The starting design was a 94-residue minibinder whose helices lay against a GntR-family transcription regulator from Alphaproteobacteria.

Target sequence: MSIERSSPIPLYFQLAGELRAAIESGAYPPGSKLPTEGELCQQYDVSRSVVRQALQSLAHDNLIETERGRGAFVLERKVPIALVQQLDPLLESMAKAGFKLTTRVLKQERIKPPAHVAEQIGENDAVFLERLRYADGVVFLVVRNFLPYSRFPDLLQSKELEDVSLYQYLAKRYNAVATTGKRQVELARINEEAIAAQLHVEMNSYVLFNREVTYDQNKQVLEYYESWHHPDRTRLTIDLHRTY

Starting binder sequence: SKVAEIIQAMSDKQFNELNKIMLEAMLDFEKKKGDKKLTPEEKKELDEKLLKVIEKFFKEHGFSLKGWSDEELDELVKTFKILGAYYNGAANGN

Predicted complex (target, then binder):
Amino acid sequence: MSIERSSPIPLYFQLAGELRAAIESGAYPPGSKLPTEGELCQQYDVSRSVVRQALQSLAHDNLIETERGRGAFVLERKVPIALVQQLDPLLESMAKAGFKLTTRVLKQERIKPPAHVAEQIGENDAVFLERLRYADGVVFLVVRNFLPYSRFPDLLQSKELEDVSLYQYLAKRYNAVATTGKRQVELARINEEAIAAQLHVEMNSYVLFNREVTYDQNKQVLEYYESWHHPDRTRLTIDLHRTY
Amino acid sequence: SKVAEIIQAMSDKQFNELNKIMLEAMLDFEKKKGDKKLTPEEKKELDEKLLKVIEKFFKEHGFSLKGWSDEELDELVKTFKILGAYYNGAANGN
């Protein structure tokens, strides 16, 4: 037990931290039931009031759901995504939260892109990637990448895209380092059956939808991408600071 | 540029390993400073530590930084700071 009674930190906050760590490690997996209040009182040698405050804290953070007479149940973990500072990639945020990222490539094709994409990448010929991204084996993100074909034709033949970051691949193979970009995030309703199926949500679900154009170190367009984030498995996180 | 040349000269294994080491160094530095934003002084401190990481890696793998200007070394650190942040550990069996 990691409860420190001599600590200035309240017992309920410490208990919530212990339970949070157990949920995040998978000791209490999503959908499972936490020990009862009585069991937690005995296990941690704390009062019922302390346990109730800890559970309220976890419920407030959407880690559990409590129902009178039925107990406390673990909810799906949310993957934090960073919005601020274009150089704060998803992997850094996930590593800080303790997630392991994996990727599955569904499509890797040469296409004529939609007009709005052609405008962003500056040509009517694209390498198209459709990828699913998983956190600890659970899908949380669908992404569609559109890259100028004239610049990256060999990307169609790559067998490394599930094993290596796309941006690291482009830097190594093409000396194209993703350095700046413009990202827009909005709440959007899913209107494609394929996206709903891939993300494991119902049609017309509201999701965080991200679009971005990314430029390399020479200010040349590297890609345009669109992504759909699972509504119950992601959290948008913004680190705020003042510029003097 | 010298940074582009050295990236091309690295094997895929060397490139992947350096990016991993850079990510680990950045995460370790942030943990020691807590979850707050880094000050300009702390950012400079991080960049200095990252340069030392790169210098050690290059020495161990036979790459030389002799004759590189301060501007070229700054570009090197900036580039691998960015690339390290994109590191995907799935290929290495995290």

All structures and binding outcomes described here were computed, and none was checked by experiment.

From the binder's second helix, Phe15 and Asn19 rested on target Gln168, while Asp12 and Glu30 formed salt bridges with target Arg173 and Lys96, respectively. Target Lys172 lay against binder Ile7 and Phe15 and hydrogen-bonded to the binder backbone. In the fourth helix, binder Leu83 met target Ala171 and Val177, and binder Tyr86 met target Tyr167 and Ala178. This design was the first baseline.

The first variant, with valine in place of Ile7, leucine in place of Tyr86 and isoleucine in place of Tyr87, was a poorer predicted binder. Binder Tyr86 had hydrogen-bonded to the backbone of target Ala178, which a leucine side chain cannot do, and the other two residues had covered target Lys172 and Gln168. No reliable pose emerged, and the cost could not be assigned to any one change.

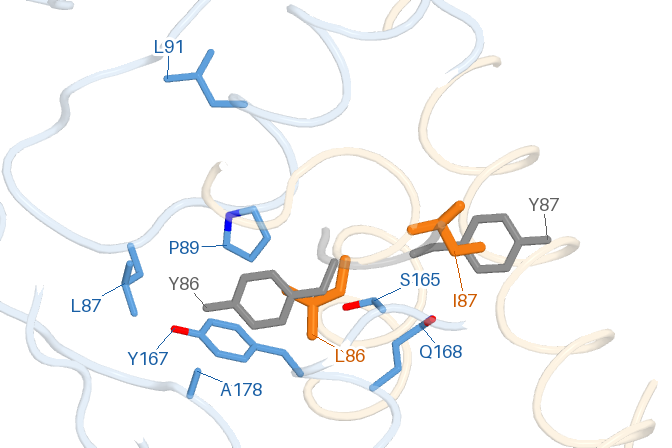
Leucine in place of Tyr86 and isoleucine in place of Tyr87, with old side chains gray, new ones orange, and target residues including Tyr167, Gln168 and Ala178 blue. These views use one predicted model apiece and draw its polar contacts as dashes; the discussion ignores those that don't recur across predictions.

Aspartate in place of Met10 was predicted to destabilize the complex severely. In the loop after the binder's first helix, the methionine had engaged target Lys172 only through its backbone, so that contact did not explain the loss. The variant could not be placed with confidence; perhaps a short, charged side chain unsettled the binder's own packing.

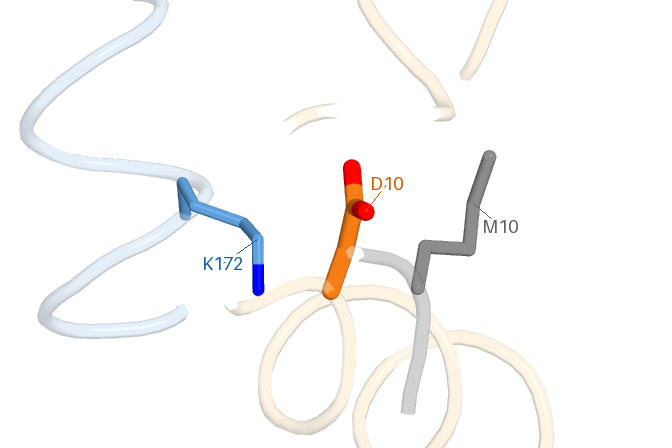
Aspartate in place of Met10, overlaid on the earlier pose beside target Lys172.

Arginine in place of Glu30, together with asparagine in place of Tyr86, was predicted to be neutral. Binder position 30 exchanged its salt bridge to target Lys96 for packing against target Met94, while binder Asn86 lost the tyrosine's hydrogen bonds and only grazed the surface. The pose shifted, bringing binder Leu27 to target Met94 and binder Asn94 to target Tyr167. These gains may have offset the losses, and the baseline stayed.

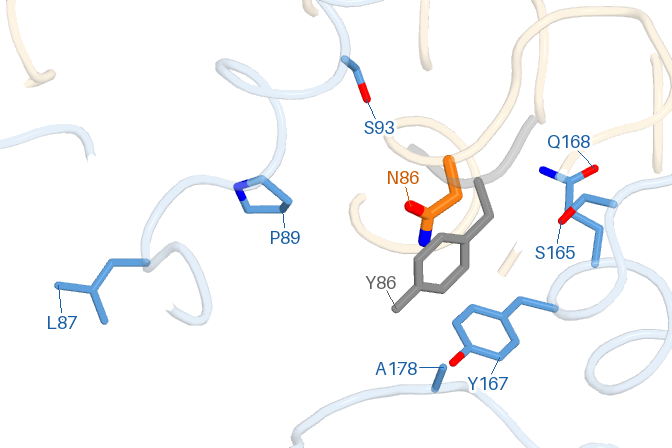
Asparagine in place of Tyr86, with target Ser93, Tyr167, Gln168 and Ala178.

Tyrosine in place of Asn16 was expected to enhance affinity. The asparagine, on the binder's second helix, had scarcely reached target Gln168, whereas the tyrosine lay against both that residue and target Val164. The larger ring probably covered surface that a short amide left open. The pose moved and binder Asn88 came away from target Ser165, but this variant became the baseline.

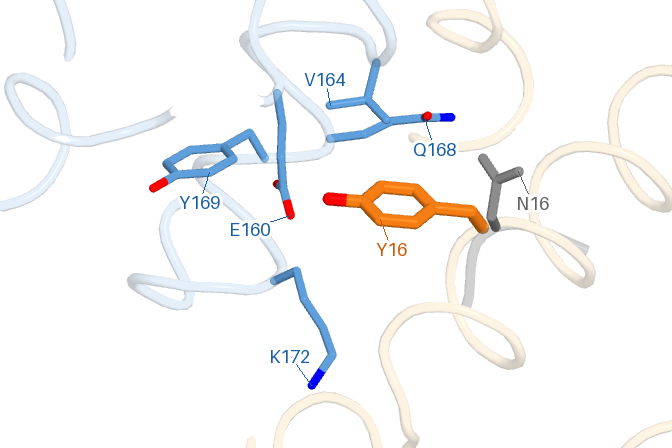
Tyrosine in place of Asn16, with target Val164, Gln168 and Tyr169.

Histidine in place of Phe15, paired with isoleucine in place of Asn94, was predicted to be strongly deleterious. Binder Phe15 had sat across target Gln168 and Lys172, while the binder's terminal Asn94 had no lasting partner. That made the smaller, more polar ring at position 15 the likelier cause, although the changes were not separated and no dependable pose was found.

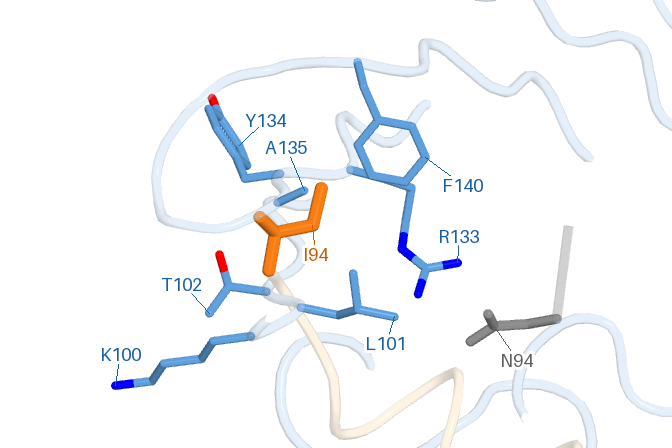
Isoleucine in place of Asn94, overlaid on the earlier pose near target Leu101, Arg133 and Phe140.

Tryptophan in place of Asn94 was expected to leave affinity about the same. The previously unattached end of the binder gained a hydrogen bond to target Arg131, but through its backbone. The large indole found no steady packing, which may be why it added nothing, and it was not kept.

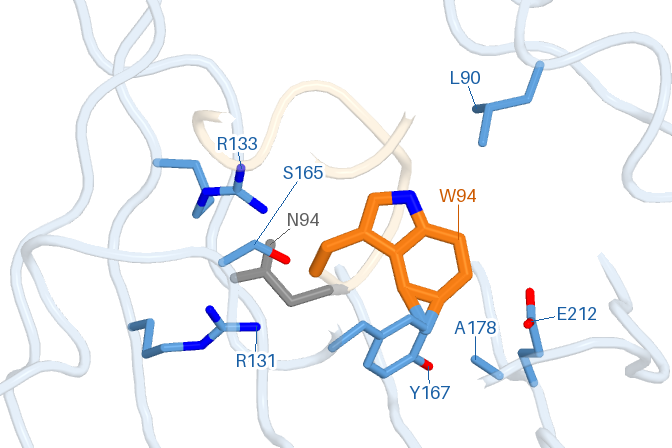
Tryptophan in place of Asn94, with target Arg131, Arg133 and Tyr167.

With aspartate in place of Phe15, the design was a far poorer predicted binder. The phenyl ring had packed against target Gln168 and Lys172, and the variant had no trustworthy pose. A carboxylate might seem a natural partner for lysine, but lysine also offers a long hydrocarbon stem. This single change suggested that nonpolar cover mattered more here than charge pairing, in line with the histidine variant.

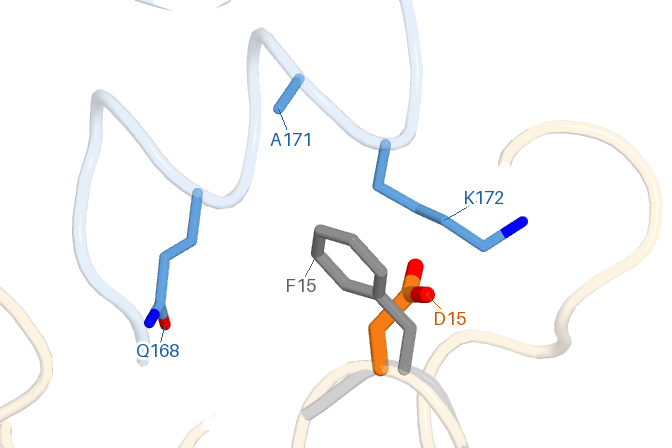
Aspartate in place of Phe15, overlaid on the earlier pose with target Gln168, Ala171 and Lys172.

Leucine in place of Ala85, glutamine in place of Tyr86 and serine in place of Tyr87 were together predicted to stabilize the complex. At the end of the binder's fourth helix, the leucine reached target Pro89, where the alanine had only brushed target Leu91. The glutamine preserved the tyrosine's packing against target Tyr167 and its hydrogen bond to the backbone of target Ala178, suggesting that a long polar side chain could stand in for the ring. The serine replaced packing against target Gln168 with a hydrogen bond.

As the pose shifted, binder Ala4 also met target Asn175, and binder Asn94 settled on target Tyr167. All three changes were carried forward, their separate contributions unknown.

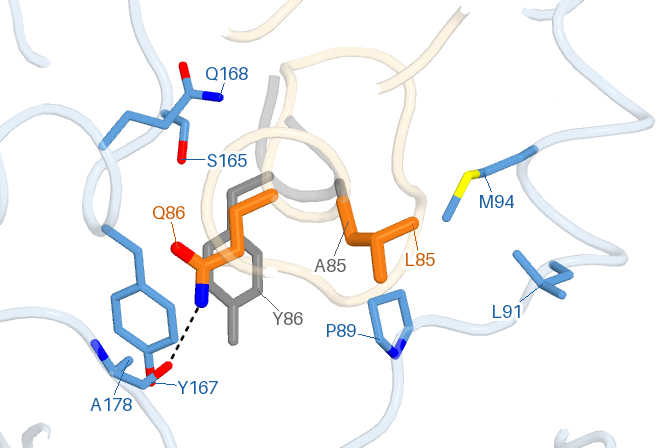
Glutamine in place of Tyr86 and leucine in place of Ala85, with target Pro89, Tyr167 and Ala178.

Tyrosine in place of Asn94 was predicted to be neutral. By now the terminal asparagine hydrogen-bonded to target Tyr167 and Glu223 and lay against target Tyr225. The tyrosine gave those interactions up, kept packing against target Tyr167 and bonded to target Gln85. It looked like an even trade, and the asparagine remained.

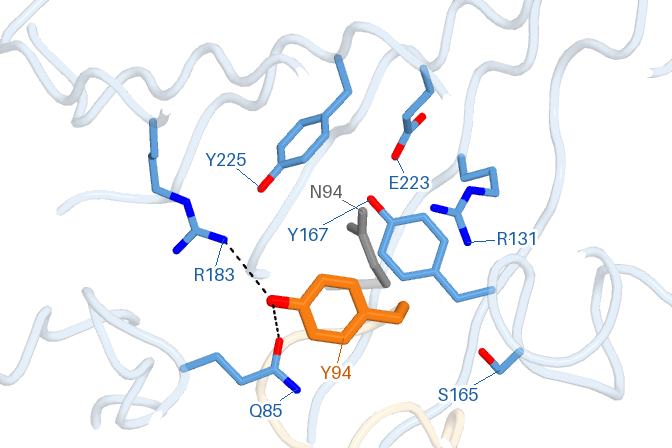
Tyrosine in place of Asn94, with target Gln85, Tyr167, Glu223 and Tyr225.

A variant with threonine in place of Ala90 and glutamine in place of Gly93 was neither a better nor a poorer predicted binder. Both changes lay in the binder's tail, where the threonine, like the alanine, made only glancing contact. The glutamine leaned on target Arg133 and Leu141 but lost the glycine's backbone hydrogen bond to target Arg131, possibly cancelling the gain. Neither was adopted.

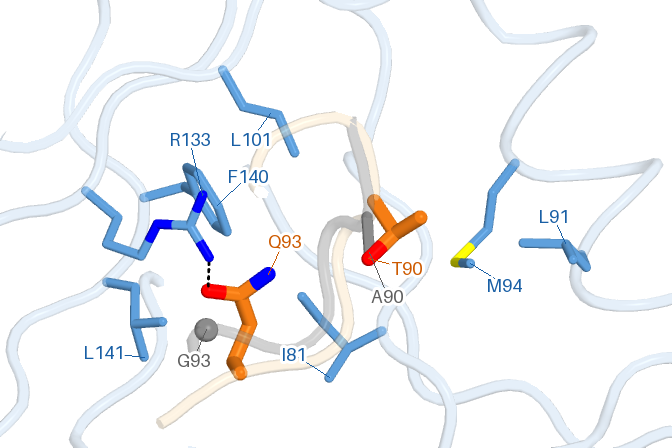
Glutamine in place of Gly93 and threonine in place of Ala90, with target Leu101, Arg133 and Leu141.

Methionine in place of Leu27, combined with valine in place of Leu83, was expected to reduce affinity. The methionine reached target Ala95 from a position that had no stable contact in the baseline. The valine retained target Gln168 and Ala171 and added target Val177, so the contacts did not account for the result. Valine's lower helix propensity may have weakened the binder's fourth helix, but that change was not isolated.

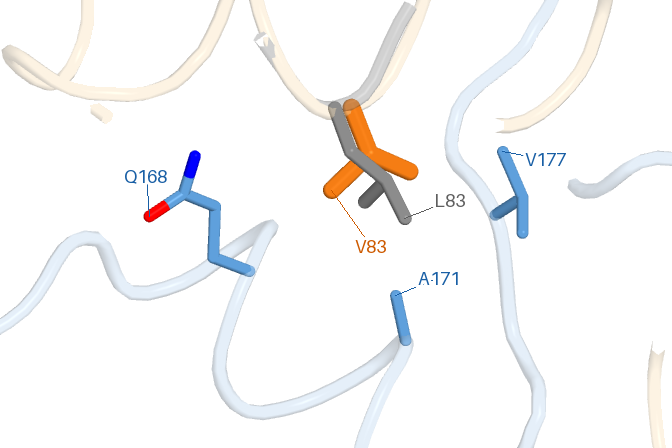
Valine in place of Leu83, with target Gln168, Ala171 and Val177.

Alanine in place of Leu83, tyrosine in place of Ala91 and proline in place of Gly93 were predicted to destabilize the complex greatly. The leucine had covered target Gln168 and Ala171, binder Ala91 had skimmed target Leu101 and Phe140, and the glycine's backbone had bonded to target Arg131. With no credible pose for the variant, lost packing, added bulk and a stiffened tail all remained possible causes.

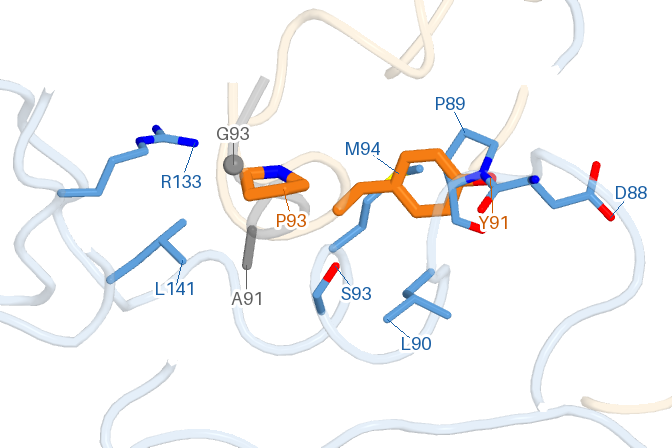
Tyrosine in place of Ala91 and proline in place of Gly93, overlaid on the earlier pose near target Met94, Arg133 and Leu141.

Valine in place of Ala90 and phenylalanine in place of Gly93 were jointly predicted to be beneficial. Where glycine had offered only its backbone, the ring nestled among target Ile81, Leu83, Arg183, Val185, Asn210, Tyr225, His229 and Leu236, mostly strand residues, and its backbone bonded to target Ser227. Binder Asn94 took over the bond to target Arg131, and binder Asn92 gained one to target Arg133. Since the valine touched the target only lightly, filling this partly hydrophobic pocket was a plausible explanation, though it was not tested alone. Both changes entered the baseline.

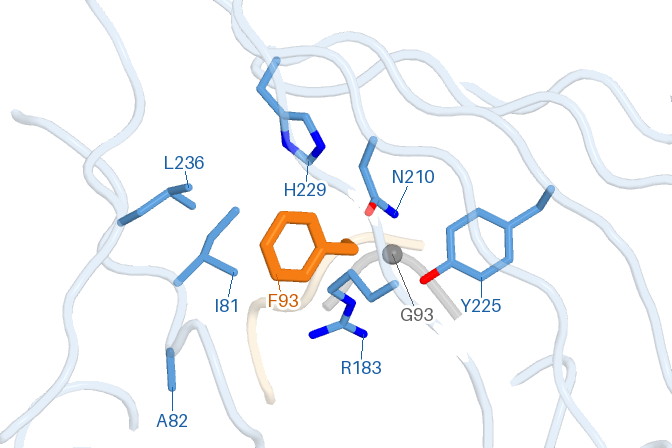
Phenylalanine in place of Gly93, with the old binder overlaid on the new pose among target Ile81, Tyr225, His229 and Leu236.

Tyrosine in place of Glu30, with glutamine in place of Ser87, was expected to reduce affinity sharply. Locally both looked reasonable: the tyrosine removed a negative charge near target Asp88 and Glu92 and hydrogen-bonded to the former, while the glutamine kept the bond to target Gln168. However, binder Asn88 lost contacts along the target loop from Asp163 to Ser165. The damage may therefore have been indirect.

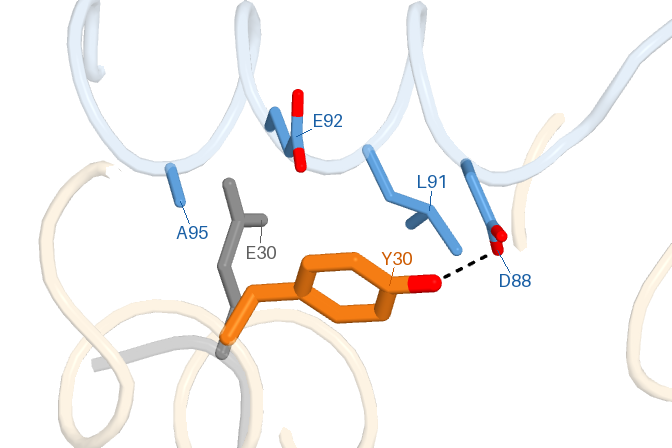
Tyrosine in place of Glu30, with the old binder overlaid on the new pose beside target Asp88, Leu91 and Glu92.

Serine in place of Tyr16, tyrosine in place of Glu30 and proline in place of Phe93 gave a poorer predicted binder. The serine no longer reached target Val164 or Gln168, and the new tyrosine lay along target Asp88, Pro89 and Glu92. The proline touched target Leu141, Tyr225 and Ser227 but left most of the phenylalanine's pocket. The result was consistent with a role for the two removed rings, without separating the three changes.

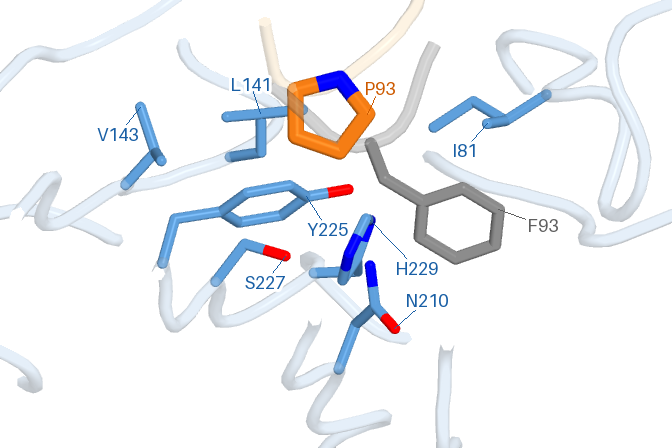
Proline in place of Phe93, with target Ile81, Leu141, Tyr225 and Ser227.

The best design overall carried Tyr16, Leu85, Gln86, Ser87, Val90 and Phe93 as its changes. It was a far better predicted binder than the start, with a confidently modelled interface.

Final binder sequence: SKVAEIIQAMSDKQFYELNKIMLEAMLDFEKKKGDKKLTPEEKKELDEKLLKVIEKFFKEHGFSLKGWSDEELDELVKTFKILGLQSNGVANFN

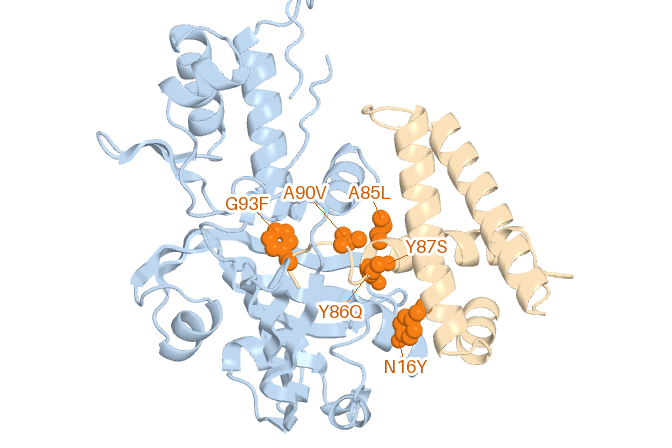
The whole final complex, with the target pale blue, the binder pale orange and side chains that differ from the start as orange spheres.

The predictions favored a binder that held two regions of this target. Around target Gln168 and Lys172, they favored aromatic rings at binder positions 15 and 16, leucine at 83, and a combination of leucine at 85, a long hydrogen-bonding side chain at 86 and a small polar one at 87, with binder Asn88 bonded to the neighboring target loop. At the target's strands, they favored a hydrophobic ring at binder position 93, accompanied by valine at 90, while extra aromatic bulk at 94 brought no gain.

The clearest things to avoid were aspartate at binder position 10 or 15. Histidine at 15, tyrosine at 30, smaller side chains at 83 and proline at 93 appeared only in poorer predicted binders, but always alongside other changes, so those warnings were less certain.